# Fitting an antibody to a bacterial glutaredoxin-like protein

How can an antibody grip a surface where oily methionine and isoleucine side chains lie among hydroxyls, amides and exposed backbone? Covering nonpolar atoms is generally favorable, but burying a polar group costs energy unless it finds a new partner. This site on a bacterial TM0996/MTH895 family glutaredoxin-like protein poses both problems at once.

Target sequence: MEIKVLGTGCNNCKKTKAVVADAIKELGLDVAVTEVQDIPSIMAYGVMSTPAIVIDEKVVSTGRVPAKSQVIQMIRQAS

Starting antibody Fv: VH: EVTLKESGPALVKPTQTLTLTCTFSGFSATDVGDGVGWIRQPPGKALEWLANIAVKVPNAYNPSLKNRLTISKDTSKNQVVLTMTNMDPVDTATYYCARITIIAIDVWGQGTMVTVSS VL: DIQMTQSPSSLSASVGDRVTITCLASEDIDIFLAWYQQKPGKAPKLLIYAASTLQSGVPSRFSGSGSGTDYTLTISSLQPEDFATYYCQQNYDEYPTFGGGTKVEIK

This is the structural model for those sequences.
Amino acid sequence: MEIKVLGTGCNNCKKTKAVVADAIKELGLDVAVTEVQDIPSIMAYGVMSTPAIVIDEKVVSTGRVPAKSQVIQMIRQAS
Amino acid sequence: EVTLKESGPALVKPTQTLTLTCTFSGFSATDVGDGVGWIRQPPGKALEWLANIAVKVPNAYNPSLKNRLTISKDTSKNQVVLTMTNMDPVDTATYYCARITIIAIDVWGQGTMVTVSS
Amino acid sequence: DIQMTQSPSSLSASVGDRVTITCLASEDIDIFLAWYQQKPGKAPKLLIYAASTLQSGVPSRFSGSGSGTDYTLTISSLQPEDFATYYCQQNYDEYPTFGGGTKVEIK
């Protein structure tokens, strides 16, 4: 499982990375989170807004900081 | 060369549903990272974004108009369709379709004037 | 939603003048700000994206600056063809919003 956070390092991008890290910890997973910050790479995922979460190359969230419970659900659905 | 062109009625009566079609070329409706959006401009007033459609992401709608708007695509024809219900004279505007990306609205159609009156 | 306040609403200037238009966002939009030029009866044309990146084919007299909430479009030497209305636009969130526009008139 590979998890990515797309965003330029804005405040909401930092919050999203923190929420994703908390969700991984609660699930007891050993999963690395990659940040994608350069605009051309972000555009290649087809997103129209950031922050975005990508799990195994599938976009699961855009344009918001999700709640931890929502991220847990996204991870479980990808498993 | 990327081009977009709007088509639809020039005159609509109050309460009717407006249907506009955007026909585009120079990119595909299946291309990741390229979306199509609709923007309107009432005479002498500012631009107002309406809706976006793009591959692999949900459609997005202006929250103040969300219950009135539907955007869809026909990838075989390189067309995007906007439907707007319950038209009112205040909806009189030039309607543009445009190519959108995460960073800008980079290519605009010429626009089509829609008048809403009895 | 994110409100974009543009100032001034109109201005008059002479050919050769330096013109500055400002745009204030109601919240931090990072650098996700674009500038458009619209001439009467025409569609808008993208000038600048990502706050400061000049679109291909746009004259170098146009420049953009800013970050966070405060953004500026500058025309270093106004030309007769720059008579137009200018709009800023944020695309930081999934609900893009435009400024109210600045009409630039050439004396």

HC and LC mark the antibody's heavy and light chains, and numbering is sequential along each chain. All structures and binding outcomes here are computational estimates, with none measured. Each variant is built from and compared with the template, the best design so far.

## HC V57W and HC T101F

What happens when aromatic rings enter both CDR-H2 and CDR-H3?

Result: The pair is predicted to diminish binding. In the template, HC V57 grazes target G46, V47, M48 and T62, while HC T101 rests against target M43. Larger rings might crowd these surfaces, but the variant has no reliable pose in which to check. The template stays.

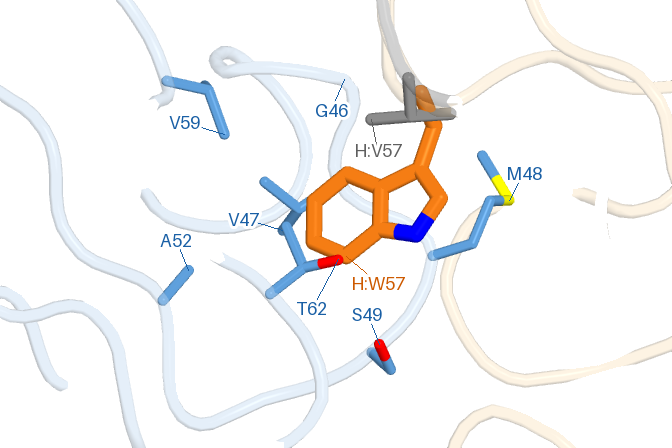
HC V57W is overlaid on the template's pose near target G46, V47 and M48, with the old side chain gray, the new one orange and the target blue. Throughout, dashed lines are the polar contacts of just the one model drawn; the description keeps to bonds found in a majority of the models.

## HC V32N and HC I102N

Can asparagine stand in for branched hydrocarbons in CDR-H1 and CDR-H3?

Result: The modelled interaction gets weaker, and neither replacement is kept. HC V32 only skims the target, whereas HC I102 nestles against target M43, V47, M48 and S49. An amide probably suits that largely nonpolar patch poorly, although the new pose is uncertain and either replacement could contribute.

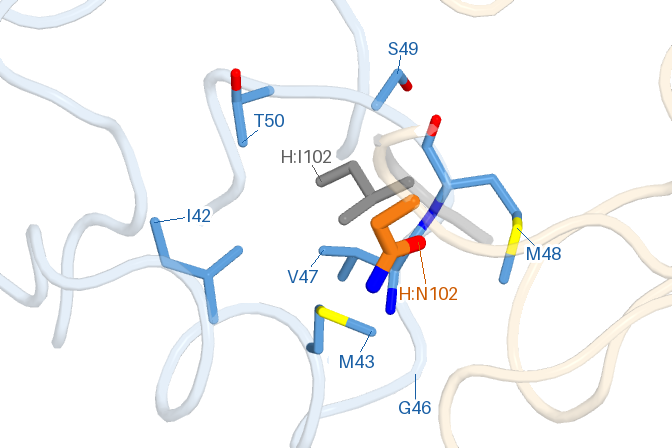
HC I102N is overlaid on the template's pose among target M43, V47, M48 and S49.

## HC V55I and LC D30E

Does one extra carbon apiece matter in CDR-H2 and CDR-L1?

Result: Together they are predicted to be damaging, so the template stands. HC V55 has no consistent target partner, but LC D30 hydrogen-bonds to target T8 and lies against target C10. Glutamate keeps the charge yet may overshoot that hydrogen bond, a guess with no dependable structure behind it.

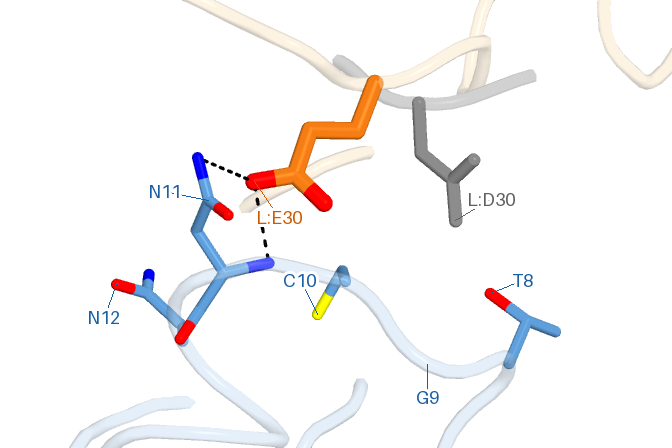
LC D30E is shown beside target T8, C10 and N12.

## HC G35E and LC Y92L

Suppose CDR-H1 gains an acid while CDR-L3 trades tyrosine for leucine: what follows?

Result: This variant is predicted to diminish binding and is set aside. HC G35 lightly touches target M48, and LC Y92 meets target C10 while hydrogen-bonding to target N12. The new contacts are unresolved, but leucine's side chain cannot hydrogen-bond, and a carboxylate may be unwelcome beside methionine.

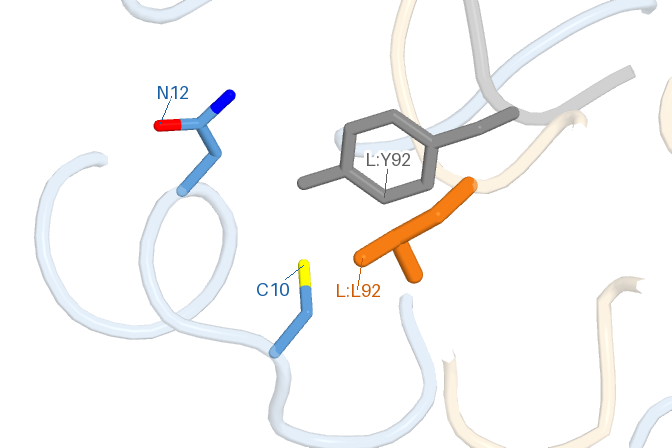
LC Y92L appears with target C10 and N12.

## HC G33A and LC F32S

What about adding a methyl in CDR-H1 and exchanging a ring for a hydroxyl in CDR-L1?

Result: The modelled interaction gets weaker, leaving the template in place. HC G33 brushes target M43, G46 and M48, and LC F32 covers target T8. Serine would offer much less covering surface, though the variant cannot be placed with confidence and the two effects cannot be separated.

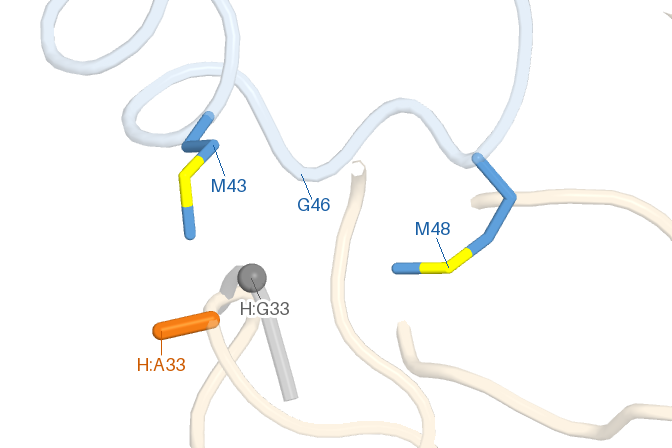
HC G33A is overlaid on the template's pose near target M43, G46 and M48.

## HC I100F and LC F32S

How does the same serine fare alongside a new ring in CDR-H3?

Result: This combination is also predicted to be damaging and is dropped. HC I100 leans on target M48, and where phenylalanine would settle is unclear. Both variants carrying LC F32S fall behind, which suggests that the light-chain ring matters without proving it.

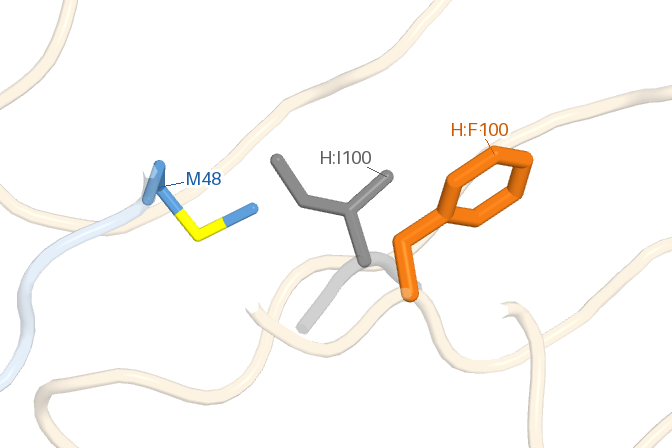
HC I100F is shown next to target M48.

## HC I103P

What does proline alone do in CDR-H3?

Result: Proline is predicted to diminish binding, so isoleucine remains. HC I103 sits against target I39. Proline restricts the backbone and removes its amide hydrogen, so it may distort the loop as well as shorten the reach toward that residue. No trustworthy pose emerges to distinguish these explanations.

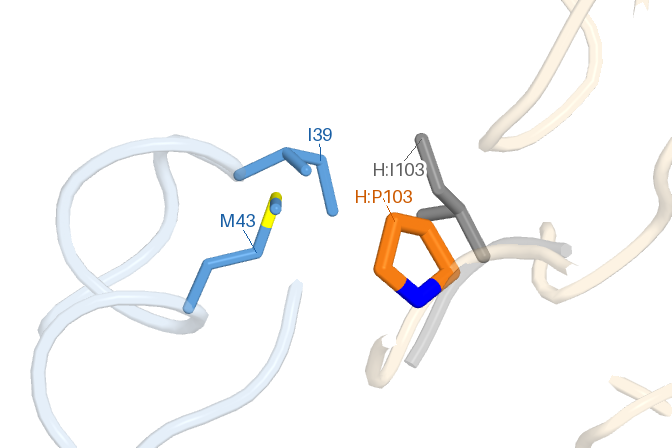
HC I103P appears near target I39 and M43.

## HC A54F and LC D30S

What if a CDR-H2 side chain grows while a CDR-L1 side chain shrinks?

Result: The modelled interaction gets weaker, and the template is retained. The small HC A54 already meets target M48, so a ring may not fit. Serine could also fall short of target T8 and C10, the partners of LC D30. With the pose unsettled, both ideas remain inferences.

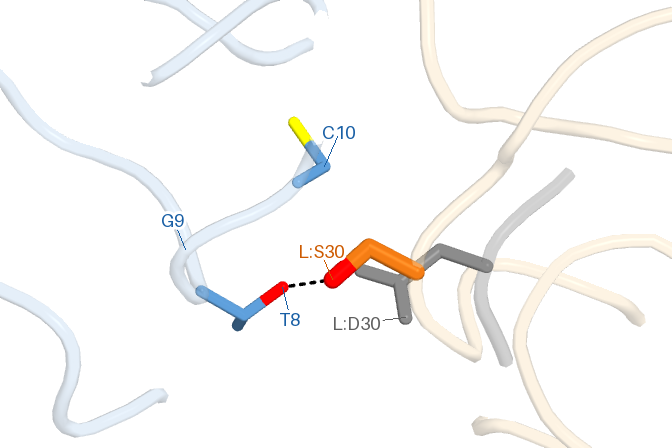
LC D30S is drawn with target T8, G9 and C10.

## HC D34I and HC I103L

What comes of making a CDR-H1 acid nonpolar and moving a branch in CDR-H3?

Result: The pair is predicted to boost binding and becomes the template. HC D34 has no stable target contact, while the new isoleucine just reaches target M48. HC L103 preserves the contact with target I39. Elsewhere, LC F32 gains packing against target I39, and LC Y92 against target N12. Removing a charge near methionine or reshaping the loop's fit could help, but neither replacement is tested alone.

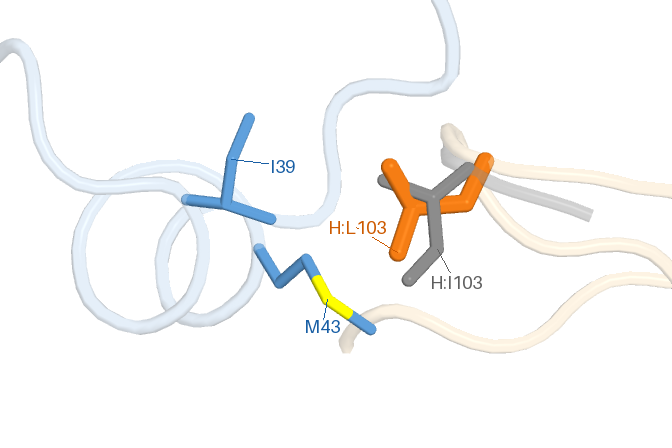
HC I103L is shown beside target I39 and M43.

## HC G33E and HC A54W

Can small residues in CDR-H1 and CDR-H2 give way to glutamate and tryptophan?

Result: The variant is predicted to be severely damaging and is discarded. HC G33 lies close to target M43, G46 and M48, and HC A54 presses on target M48. There is no credible new pose. Both variants with a ring at HC 54 lose ground, consistent with crowding, although the added negative charge may also cost.

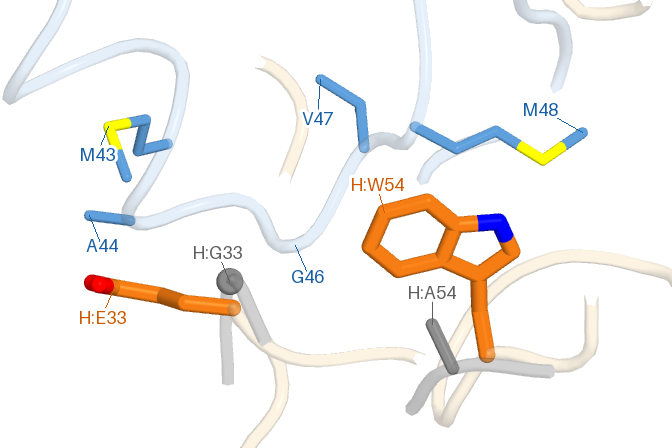
HC G33E and HC A54W appear around target M43, G46 and M48.

## HC V32Q and LC D93H

How does the interface respond to glutamine in CDR-H1 and histidine in CDR-L3?

Result: They are predicted to be tolerated, with binding essentially unchanged, and the template stays. In that template HC V32 rests on target A44, whereas glutamine hydrogen-bonds to its backbone. LC D93 skirts target S49 and G63, whereas histidine settles against target C10.

Meanwhile, LC D30 loses its packing with target C10, and HC L103 reaches target M43. LC Y92 leaves target N12, meets target T8 and makes a backbone hydrogen bond to target T50. The gains and losses appear to cancel.

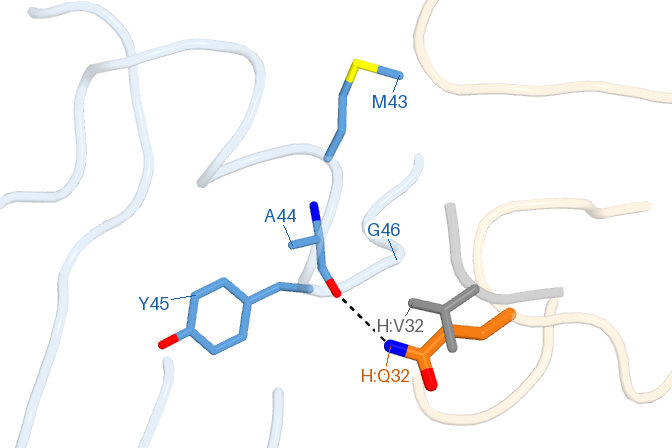
HC V32Q is shown along target M43, A44, Y45 and G46.

## HC V32W

What does tryptophan do at that same CDR-H1 position?

Result: With this replacement the modelled interaction gets weaker, so valine is kept. HC V32 fits against target A44, but tryptophan only grazes target A44, Y45 and G46. The broad, rigid ring apparently cannot lie as snugly here as the compact side chain.

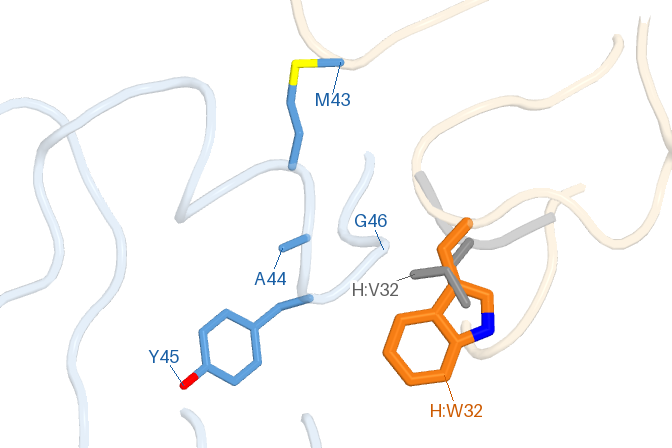
HC V32W is drawn beside target A44, Y45 and G46.

## HC G33R

And if the neighboring CDR-H1 glycine becomes arginine?

Result: Arginine is predicted to boost binding greatly and enters the template. Where glycine makes only glancing contact, HC R33 packs against target M43. HC V32 also gains target G46 and LC Y92 gains target T50, while HC V57 and HC I100 lose their packing with target V47 and M48, respectively.

No salt bridge appears for HC R33. Its long hydrocarbon stem plausibly covers methionine while its charged tip stays hydrated. Alanine and glutamate offer less reach, though their accompanying replacements blur the comparison.

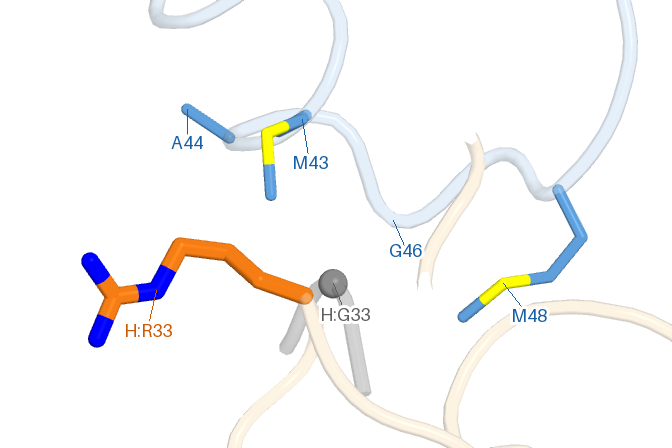
HC G33R appears with target M43, A44, G46 and M48.

## HC N59D and HC I102L

Does it matter if a CDR-H2 amide becomes an acid and a CDR-H3 isoleucine becomes its isomer?

Result: The modelled interaction gets stronger, and both replacements are carried forward. Neither residue at HC 59 touches the target consistently. HC L102 keeps target M43, M48 and S49 but exchanges target V47 for I42, and HC L103 adds target M43. On the other side, LC D28 loses a hydrogen bond to target N11, and LC Y92 its packing with target T50. A better nonpolar fit is plausible, but an indirect effect of HC D59 cannot be excluded.

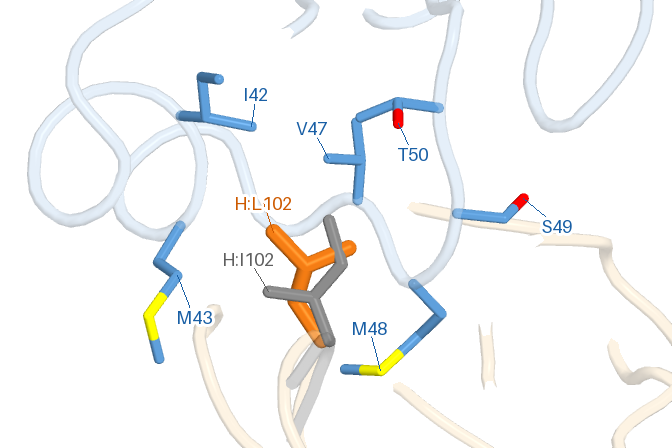
HC I102L is shown among target I42, M43, V47, M48 and S49.

## HC I34L and LC D30S

What follows from pairing leucine in CDR-H1 with serine in CDR-L1?

Result: These replacements are predicted to diminish binding, and neither is adopted. Either side chain at HC 34 merely brushes target M48. LC S30, however, loses aspartate's hydrogen bond to target T8 and its close fit with target C10. HC L103 also slips off target M43, while HC R33 gains target A44 and HC V57 gains target V47 and V59. The lost polar anchor is the likelier cause, since every variant altering LC D30 falls behind, though always with a second replacement.

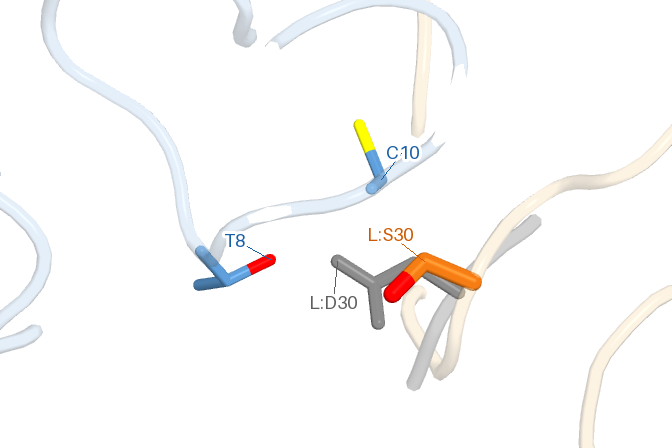
LC D30S appears next to target T8 and C10.

## HC L102W

How does tryptophan compare with leucine at this CDR-H3 position?

Result: The modelled interaction gets much weaker, so leucine stays. HC W102 retains leucine's partners and extends to target T8, I39 and T50. Yet HC L103 loses target M43, and LC F32 loses target T8. The ring seems to win its contacts by displacing its neighbors, so touching more of the target need not mean fitting it better.

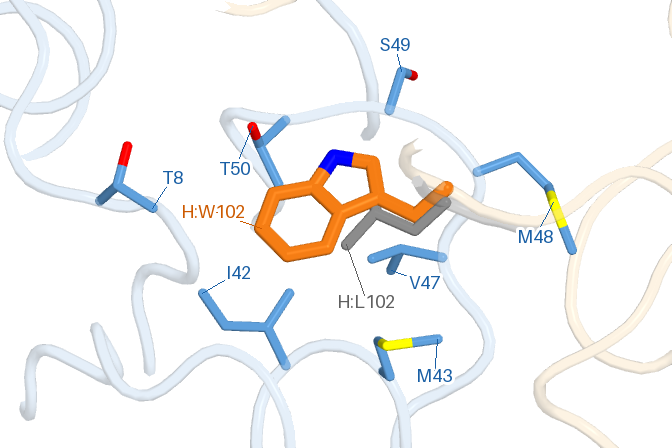
HC L102W is drawn among target T8, I42, M43, M48 and T50.

## What does this target want from a binder?

The best design overall carries HC G33R, D34I, N59D, I102L and I103L with an unchanged light chain. Its interface is confidently modelled, and it is predicted to bind far better than the start.

Final sequences: VH: EVTLKESGPALVKPTQTLTLTCTFSGFSATDVRIGVGWIRQPPGKALEWLANIAVKVPDAYNPSLKNRLTISKDTSKNQVVLTMTNMDPVDTATYYCARITLLAIDVWGQGTMVTVSS VL: DIQMTQSPSSLSASVGDRVTITCLASEDIDIFLAWYQQKPGKAPKLLIYAASTLQSGVPSRFSGSGSGTDYTLTISSLQPEDFATYYCQQNYDEYPTFGGGTKVEIK

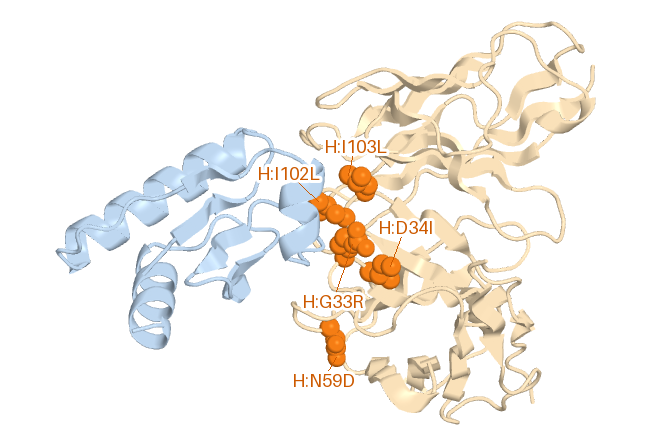
The whole final complex shows the target in pale blue, the antibody in pale orange and the side chains that differ from the start as orange spheres.

The predictions favor medium-sized aliphatic side chains at the center, with HC L102 against target I42, M43, M48 and S49, and HC L103 against target I39 and M43. They also favor the long HC R33 over target M43, the only gain traced to a single replacement. Nearby, the small HC A54 meets target M48, while HC V32 and HC K56 cover target G46.

The light chain supplies the modelled polar contacts. LC D30 and LC Y92 hydrogen-bond to target T8 and N12, respectively, and both rest on target C10, while LC E94 forms a salt bridge with target R64. The aromatic LC F32 spans target T8 and I39.

The predictions most clearly disfavor tryptophan at HC 32 or HC 102 and proline at HC 103. Paired replacements also caution against rings at HC 54, a polar residue at HC 102, and giving up LC D30, F32 or Y92. Overall, they favor a closely fitted nonpolar center with its flanking hydrogen bonds preserved.